Changing an antibody Fv against a RidA family protein

The target is a RidA family protein from Pseudomonadota. Its site is mostly loops: a proline-rich stretch near the N-terminus, a loop carrying both charges, and a hydrophobic patch near the C-terminus.

Target sequence: MELISTQPRTMPPGPFSQAFRHGDIVYVAGQVAYDGETGKPVLGDIKAQTRQTLKNLKAVLEAAGSSLDKVLKLTCILPNFPQDYVGFNEAFKEFFPGPHFPARTSIQAGLLGGFVVEIEAIAVCERK

Starting Fv: VH: QVQLQQSGAELSKPGASVKMSCKASGYEFEYDATHWIKQRPGQGLEWIGYILLFMRSIEYNQNFKDKATLTADKSSSTAYMELSSLTSEDSAVYYCARGNRGLDYWGQGTTLTVSS VL: DIQLTQSPSSLAVSAGDNVTMSCKSSQSLAPSSNGKYDLAWYQQKPGQSPKLLIYWSSKRHSGVPDRFTGSGSGTDFTLTISRVQVEDLAIYYCHQIEYPPTFGGGTKLEIK

Folding the sequences together gives this model.
């Protein structure tokens, strides 16, 4: 299995990896609205945070030889559920325009650091 | 201007505890990790741990987990390190440093002398 | 934990010489997608705090002269100082930032 990293990192420091690739599948850690260029969170509303989060997810997927259109499964965590769900879906469609959306689970759970969305992914990648 | 200002020199006795401070300015303190590093006289650098407020993350070098306690106060932009059960082996200069792309800004160091 | 071994432990050179020093990790560091590694180099002059020279294995920190060059991959990393100057008298430390972070033992550079 292969460790996948980006520079700048898409995640704050901590005891976790950005992603692992094994065979033709990549497992991407939960991304949040962390801006690796500034080293700071983007603490705007749900749409601003969803855009940054999905930008980060896209970067990690591309580093793994994958892309957003190769995502099989997403898990989305929203602390302010259901009030943020409409805004989340609006920003989500900017990155996943359809008509064949990835399989997706959305749950309510708390997040640290003022984040209002976290998204992890499982995607297909090309073999080296 | 990013700056880390550390508290003054400490003279302590074996068995006591000491708490030193690291005041940050010129950046948003809660979003960058503050690392602590030990340097004994004539020796190299030894990583103690870091604290990162916005993720509520505190991590220690295994060798220091029973020696050092890291805290921070967001309102004063100050990180603290407390060393307990002091011995002569704890006599060193202690640095705080901002963790970003490497440890890009360092405090001036706090000298701790543990004497009988 | 990843151990960093620096060599030589010390060296003495003349002003104007080129100097190369090594930092070897006990296991391969993970590259980023752009081929950079989470490894940094620091300069500590006598009586001063350490100062960042190089981050991401090869990127010079702001204000660092271009005669300082970081390179390497995997387990083997190098700091090169071209046309060494008297003010380069220092101990040089490498530092890896993968969890948990660790420092190398240092290389002392003297100007004879």
């Amino acid at each position: 299995m292969e460790l996948i990293s980006t520079q700048p990192r898409t995640m704050p420091p901590g005891p976790f990896s950005q992603a692992f690739r094994h065979g033709d599948i990549v497992y991407v850690a939960g991304q949040v609205a962390y801006d690796g260029e500034t080293g700071k969170p983007v603490l705007g509303d749900i749409k601003a945070q969803t855009r940054q989060t999905l930008k980060n997810l896209k970067a990690v997927l591309e580093a793994a030889g994958s892309s957003l259109d190769k995502v099989l499964k997403l898990t989305c965590i929203l602390p302010n559920f259901p009030q943020d769900y409409v805004g989340f879906n609006e920003a989500f469609k900017e990155f996943f325009p359809g008509p064949h959306f990835p399989a997706r689970t959305s749950i309510q759970a708390g997040l640290l650091g003022g984040f209002v969305v976290e998204i992890e992914a499982i995607a297909v990648c090309e073999r080296k | 201007q990013v700056q880390l200002q550390q508290s003054g020199a400490e003279l302590s006795k074996p068995g006591a505890s000491v708490k030193m401070s690291c005041k940050a300015s010129g950046y948003e303190f809660e979003y960058d990790a503050t690392h602590w590093i030990k340097q004994r006289p004539g020796q190299g650098l030894e990583w103690i741990g870091y604290i990162l407020l916005f993720m509520r993350s505190i991590e220690y070098n295994q060798n220091f987990k029973d020696k050092a306690t890291l805290t921070a106060d967001k309102s004063s932009s100050t990180a603290y390190m407390e060393l307990s059960s002091l011995t002569s082996e704890d006599s060193a200069v202690y640095y705080c440093a901002r963790g970003n792309r490497g440890l890009d800004y360092w405090g001036q160091g706090t000298t701790l002398t543990v004497s009988s | 934990d990843i151990q960093l071994t620096q060599s030589p432990s010390s060296l003495a050179v003349s002003a104007g010489d080129n100097v190369t020093m090594s930092c070897k990790s006990s296991q391969s560091l993970a590259p980023s997608s752009n081929g950079k590694y989470d490894l940094a180099w620091y300069q500590q002059k006598p009586g001063q705090s350490p100062k960042l020279l190089i981050y991401w294995s090869s990127k010079r920190h702001s204000g660092v002269p271009d005669r300082f060059t970081g390179s390497g991959s995997g387990t083997d990393f190098t700091l090169t100082i071209s046309r060494v100057q008297v003010e380069d008298l220092a101990i040089y430390y490498c530092h890896q930032i993968e969890y948990p972070p660790t420092f190398g033992g240092g290389t002392k550079l003297e100007i004879k």

All structures here are computed, so read every effect on binding as a prediction, not a measurement. H: and L: mark the binder's heavy and light chains, and residues without a prefix belong to the target. Numbering is sequential along each chain. Each step is compared with the parent sequence, meaning the best design so far.

1. L:P31G, in CDR-L1, ranks better and is carried forward. Both proline and glycine only graze S5, and L:S33 loses its contact with A63, so the contacts don't explain the gain. Glycine may let the loop take a backbone shape that proline forbids.

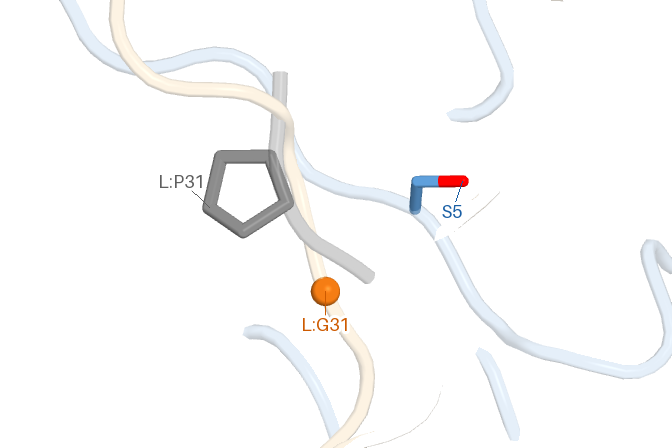
L:P31G beside S5, with the old side chain gray, the new one orange and target residues blue. Dashes in these pictures mark polar contacts in a single prediction; the description keeps to bonds found in a majority of the models.

2. H:L52D, in CDR-H2, makes binding far less likely by the model, and is dropped. Leucine rests against P13, whereas the aspartate variant cannot be placed reliably. A proline ring offers a carboxylate nothing in return for shedding its water, which probably accounts for the loss.

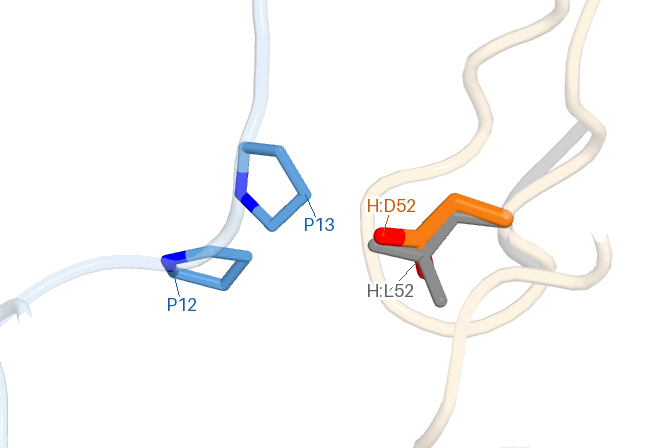
H:L52D with P12 and P13.

3. H:Y50W and H:R56I, both in CDR-H2, leave the ranking about the same, so the parent sequence stays. Tyrosine lies against P13 and hydrogen bonds to the backbone of P13 and G14; tryptophan covers both residues without those bonds. Isoleucine hardly reaches L112, which arginine contacted, but H:M55 now meets it. Losses and gains may cancel.

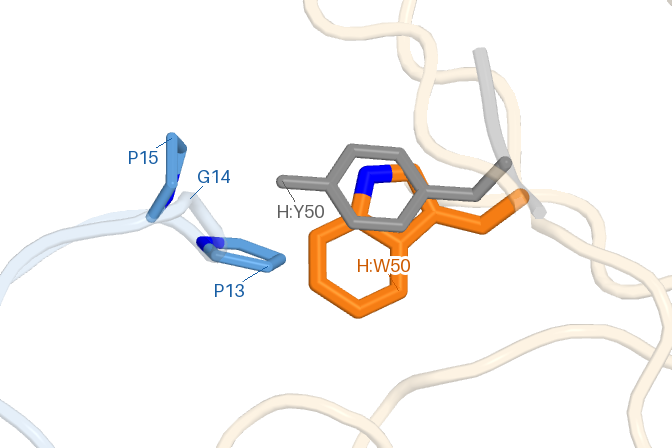
H:Y50W with P13, G14 and P15.

4. With H:R56H alone, the modelled interaction is essentially unchanged, and the change is not kept. Histidine sits against L112 as arginine does, while H:Y50 loses its bond to the P13 backbone. This suggests that the position supplies contact surface and has little need of a positive charge.

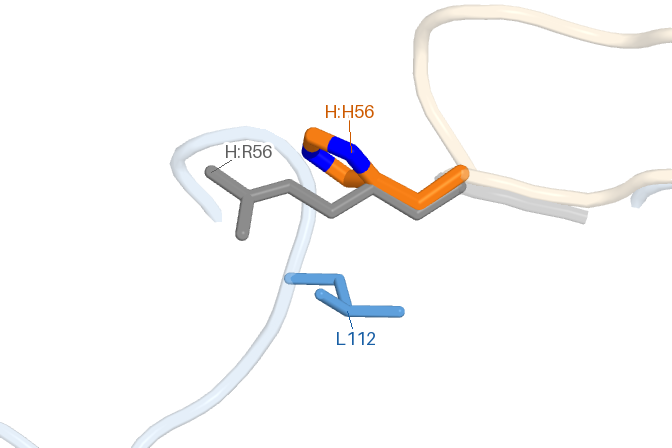
H:R56H with L112.

5. H:Y31R, in CDR-H1, ranks far worse and is discarded. The tyrosine ring lies against K40 and P41, and with arginine the model finds no dependable binding arrangement. An aromatic face suits proline and the hydrocarbon stem of lysine, while arginine probably fits less well and brings a like charge toward K40.

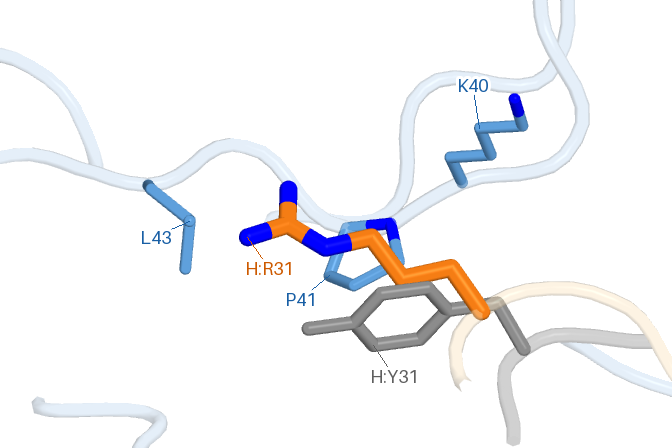
H:Y31R with K40, P41 and L43.

6. After L:W56H, in CDR-L2, the modelled interaction gets weaker, so tryptophan stays. Histidine keeps both the hydrogen bond and the close contact with Q7 but no longer reaches P8. The larger ring seems to matter because it spans both residues.

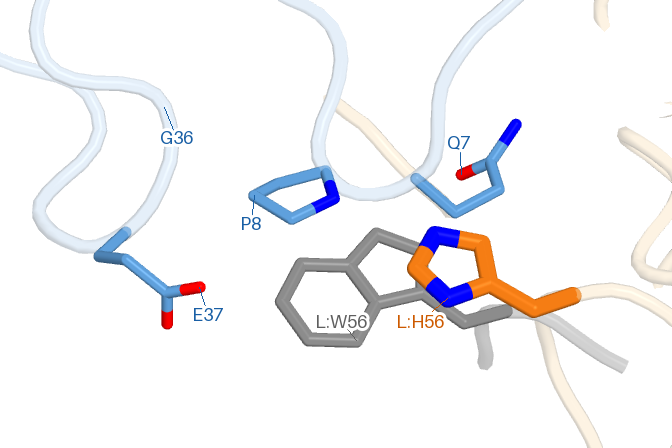
L:W56H with Q7, P8, G36 and E37.

7. H:Y31R paired with L:D38L, in CDR-L1, is far less likely to bind by the model, and neither is kept. In the parent sequence, H:Y31 covers K40 and P41, and L:D38 forms a salt bridge with R9. The variant has no trustworthy placement. Leucine cannot make that bridge, but H:Y31R is already very damaging alone, so the cost of L:D38L is unknown.

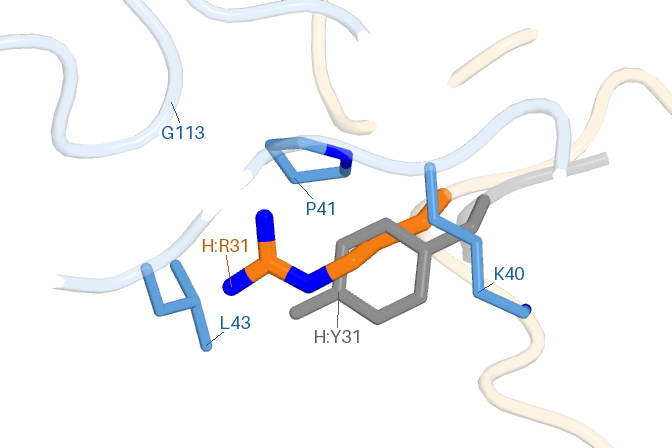
H:Y31R with K40, P41, L43 and G113.

8. H:F54M, in CDR-H2, ranks about level with the parent sequence and is not adopted. Methionine keeps the contacts with P12, Y34, P41 and F115, along with the backbone-to-backbone hydrogen bond to G113. Packing against G113 goes, as does the bond from H:Y50 to P13. A flexible hydrophobic side chain apparently fills this pocket about as well as a ring.

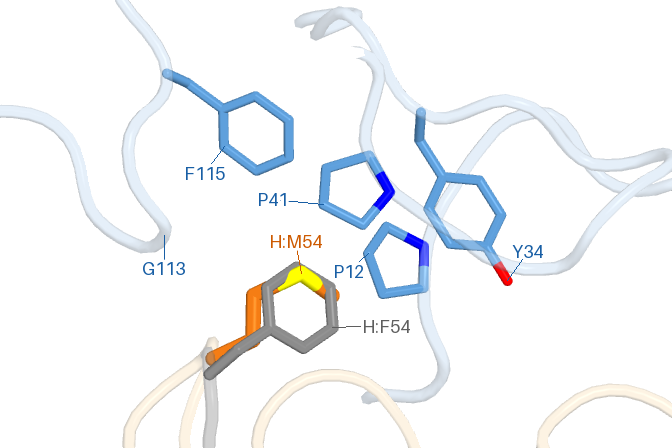
H:F54M with P12, Y34, P41, G113 and F115.

9. Combining H:Y31R with L:Y99E, in CDR-L3, ranks far worse, and the parent sequence stands. The changes remove one ring from K40 and P41 and another from P15, and the resulting complex is too uncertain to read. Glutamate is an unlikely partner for proline, but H:Y31R could explain the outcome by itself.

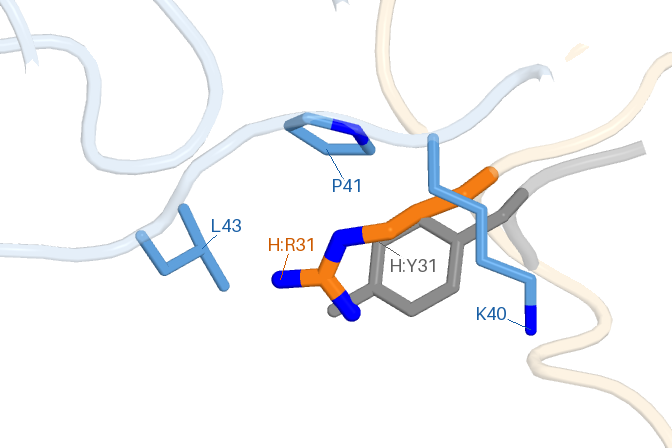
H:Y31R with K40, P41 and L43.

10. H:S57N, in CDR-H2, strengthens the modelled interaction and joins the parent sequence. Serine only brushes P13, whereas the longer asparagine hydrogen bonds to its backbone. H:Y50 gives up its own bond there. Proline's backbone offers only a carbonyl, so the amide may simply be the better-placed donor.

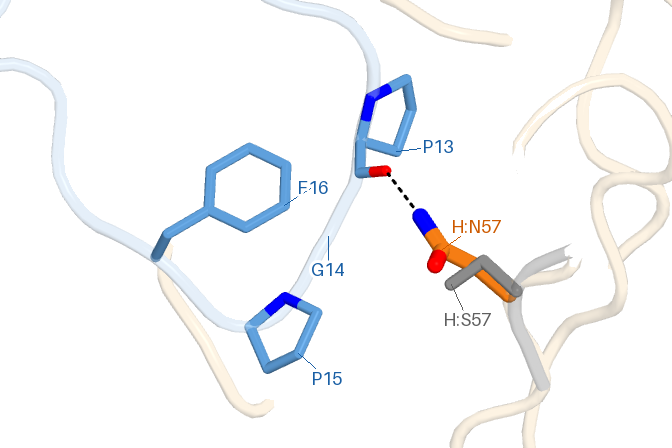
H:S57N with P13, G14, P15 and F16.

11. H:I58T in CDR-H2 and L:I97G in CDR-L3 together rank better, and both are kept. Neither position holds a steady target contact before or after. Elsewhere, H:Y31 reaches L43 and the L:G31 backbone gains a hydrogen bond to S5. Against that, L:A30 leaves L3, L:S32 leaves T6, and H:R98 comes near the like charge of K40. The benefit looks indirect, perhaps from loops settling differently, and cannot be assigned to either change.

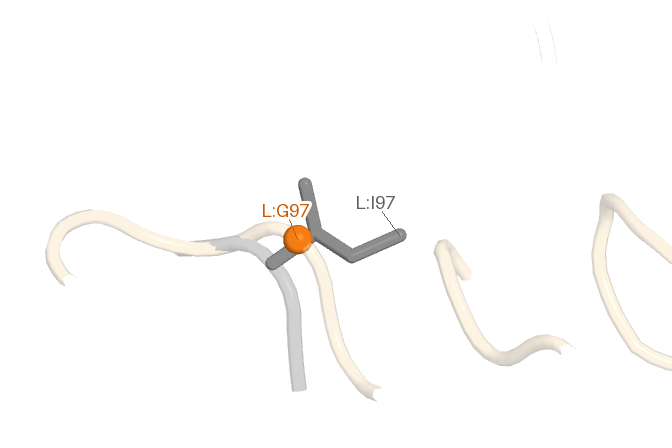
L:I97G, with no target residue close enough to draw.

12. With H:N57D and L:G31V, the modelled interaction gets much weaker, and both are rejected. Aspartate cannot donate asparagine's hydrogen bond and merely skirts P13, G14 and P15. Valine loses the backbone bonds that glycine made to S5, and L:S33 loses its bonds and packing there too. New contacts from L:A30 to S5 and L:S32 to T6 evidently do not compensate. Either change could be responsible, or both.

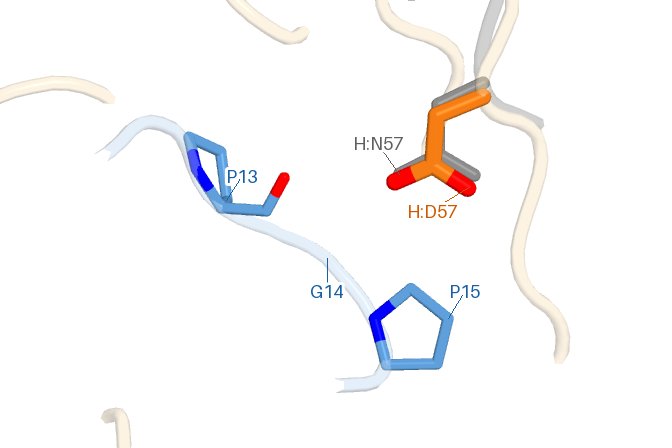
H:N57D with P13, G14 and P15.

13. L:G31A on its own ranks worse, so glycine remains. Adding just a methyl group costs this residue its hydrogen bonds to S5, and L:S33 its backbone-to-backbone bond there. Farther away, H:F54 loses its bond to G113 and H:R56 its contact with L112. Taken with proline and valine, this suggests that the loop needs glycine's small size or backbone freedom.

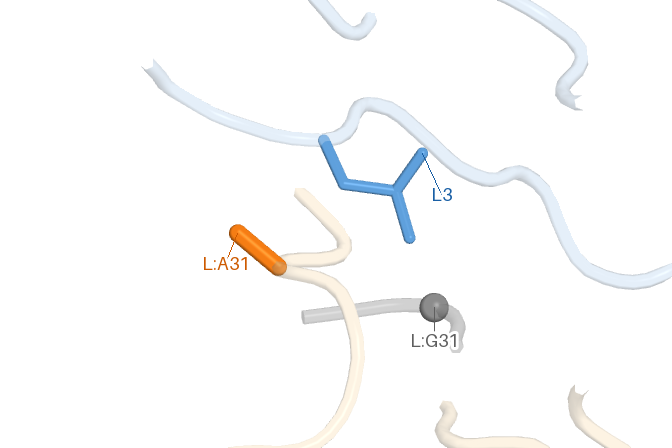
L:G31A with target residue L3, the old binder laid onto the new pose.

14. H:D32Q in CDR-H1 and H:R101T in CDR-H3 make binding more likely by the model, and both are kept. Aspartate formed a salt bridge with K40, while glutamine only skims T38 and G39. Arginine bonded to the E37 backbone and leaned on T38, while threonine sits loosely by Q7 and R9.

The gains appear in neighbours: H:E28 takes over the K40 salt bridge, H:N100 meets P13 and hydrogen bonds to Y34, and H:R98 is no longer close to K40. The H:Y31 contact with L43 and a bond from L:G31 to S5 are lost. The rearrangement plausibly outweighs these losses, though neither change is tested alone.

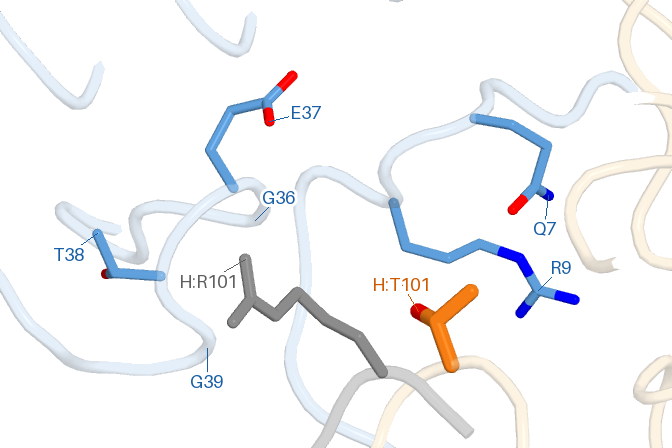
H:R101T with Q7, R9, G36, E37, T38 and G39.

The best design overall comes from step 14 and carries L:P31G, L:I97G, H:D32Q, H:S57N, H:I58T and H:R101T. It ranks far better than the start, and its interface is predicted with confidence.

Final Fv: VH: QVQLQQSGAELSKPGASVKMSCKASGYEFEYQATHWIKQRPGQGLEWIGYILLFMRNTEYNQNFKDKATLTADKSSSTAYMELSSLTSEDSAVYYCARGNTGLDYWGQGTTLTVSS VL: DIQLTQSPSSLAVSAGDNVTMSCKSSQSLAGSSNGKYDLAWYQQKPGQSPKLLIYWSSKRHSGVPDRFTGSGSGTDFTLTISRVQVEDLAIYYCHQGEYPPTFGGGTKLEIK

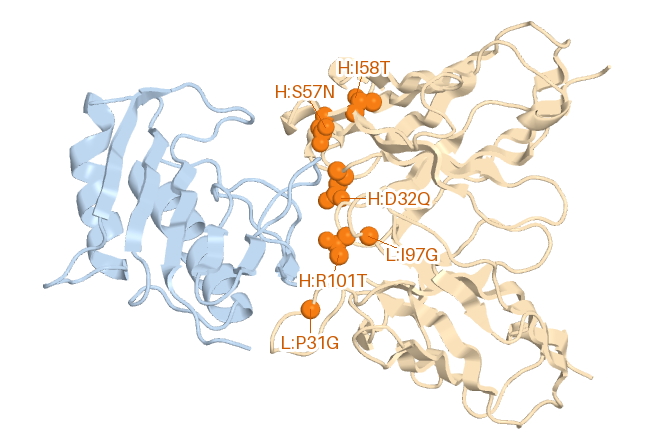
The final complex, with the target pale blue, the binder pale orange and side chains that differ from the start as orange spheres.

For this target, the predictions favor aromatic or hydrophobic side chains against the prolines: H:Y31 on K40 and P41, H:L52 on P13, and L:W56 across Q7 and P8. The pocket around H:F54 accepts phenylalanine or methionine, and H:R56 also tolerates substitution. They favor a hydrogen bond donor, H:N57, facing the P13 backbone, and a glycine, L:G31, beside S5. In the final model, H:E28 pairs with K40, L:D38 pairs with R9, and H:N100 bonds to Y34 and G39, though no step isolates their value.

The predictions argue against a negative charge in place of H:L52, arginine in place of H:Y31, a smaller ring in place of L:W56, and even a small side chain in place of L:G31.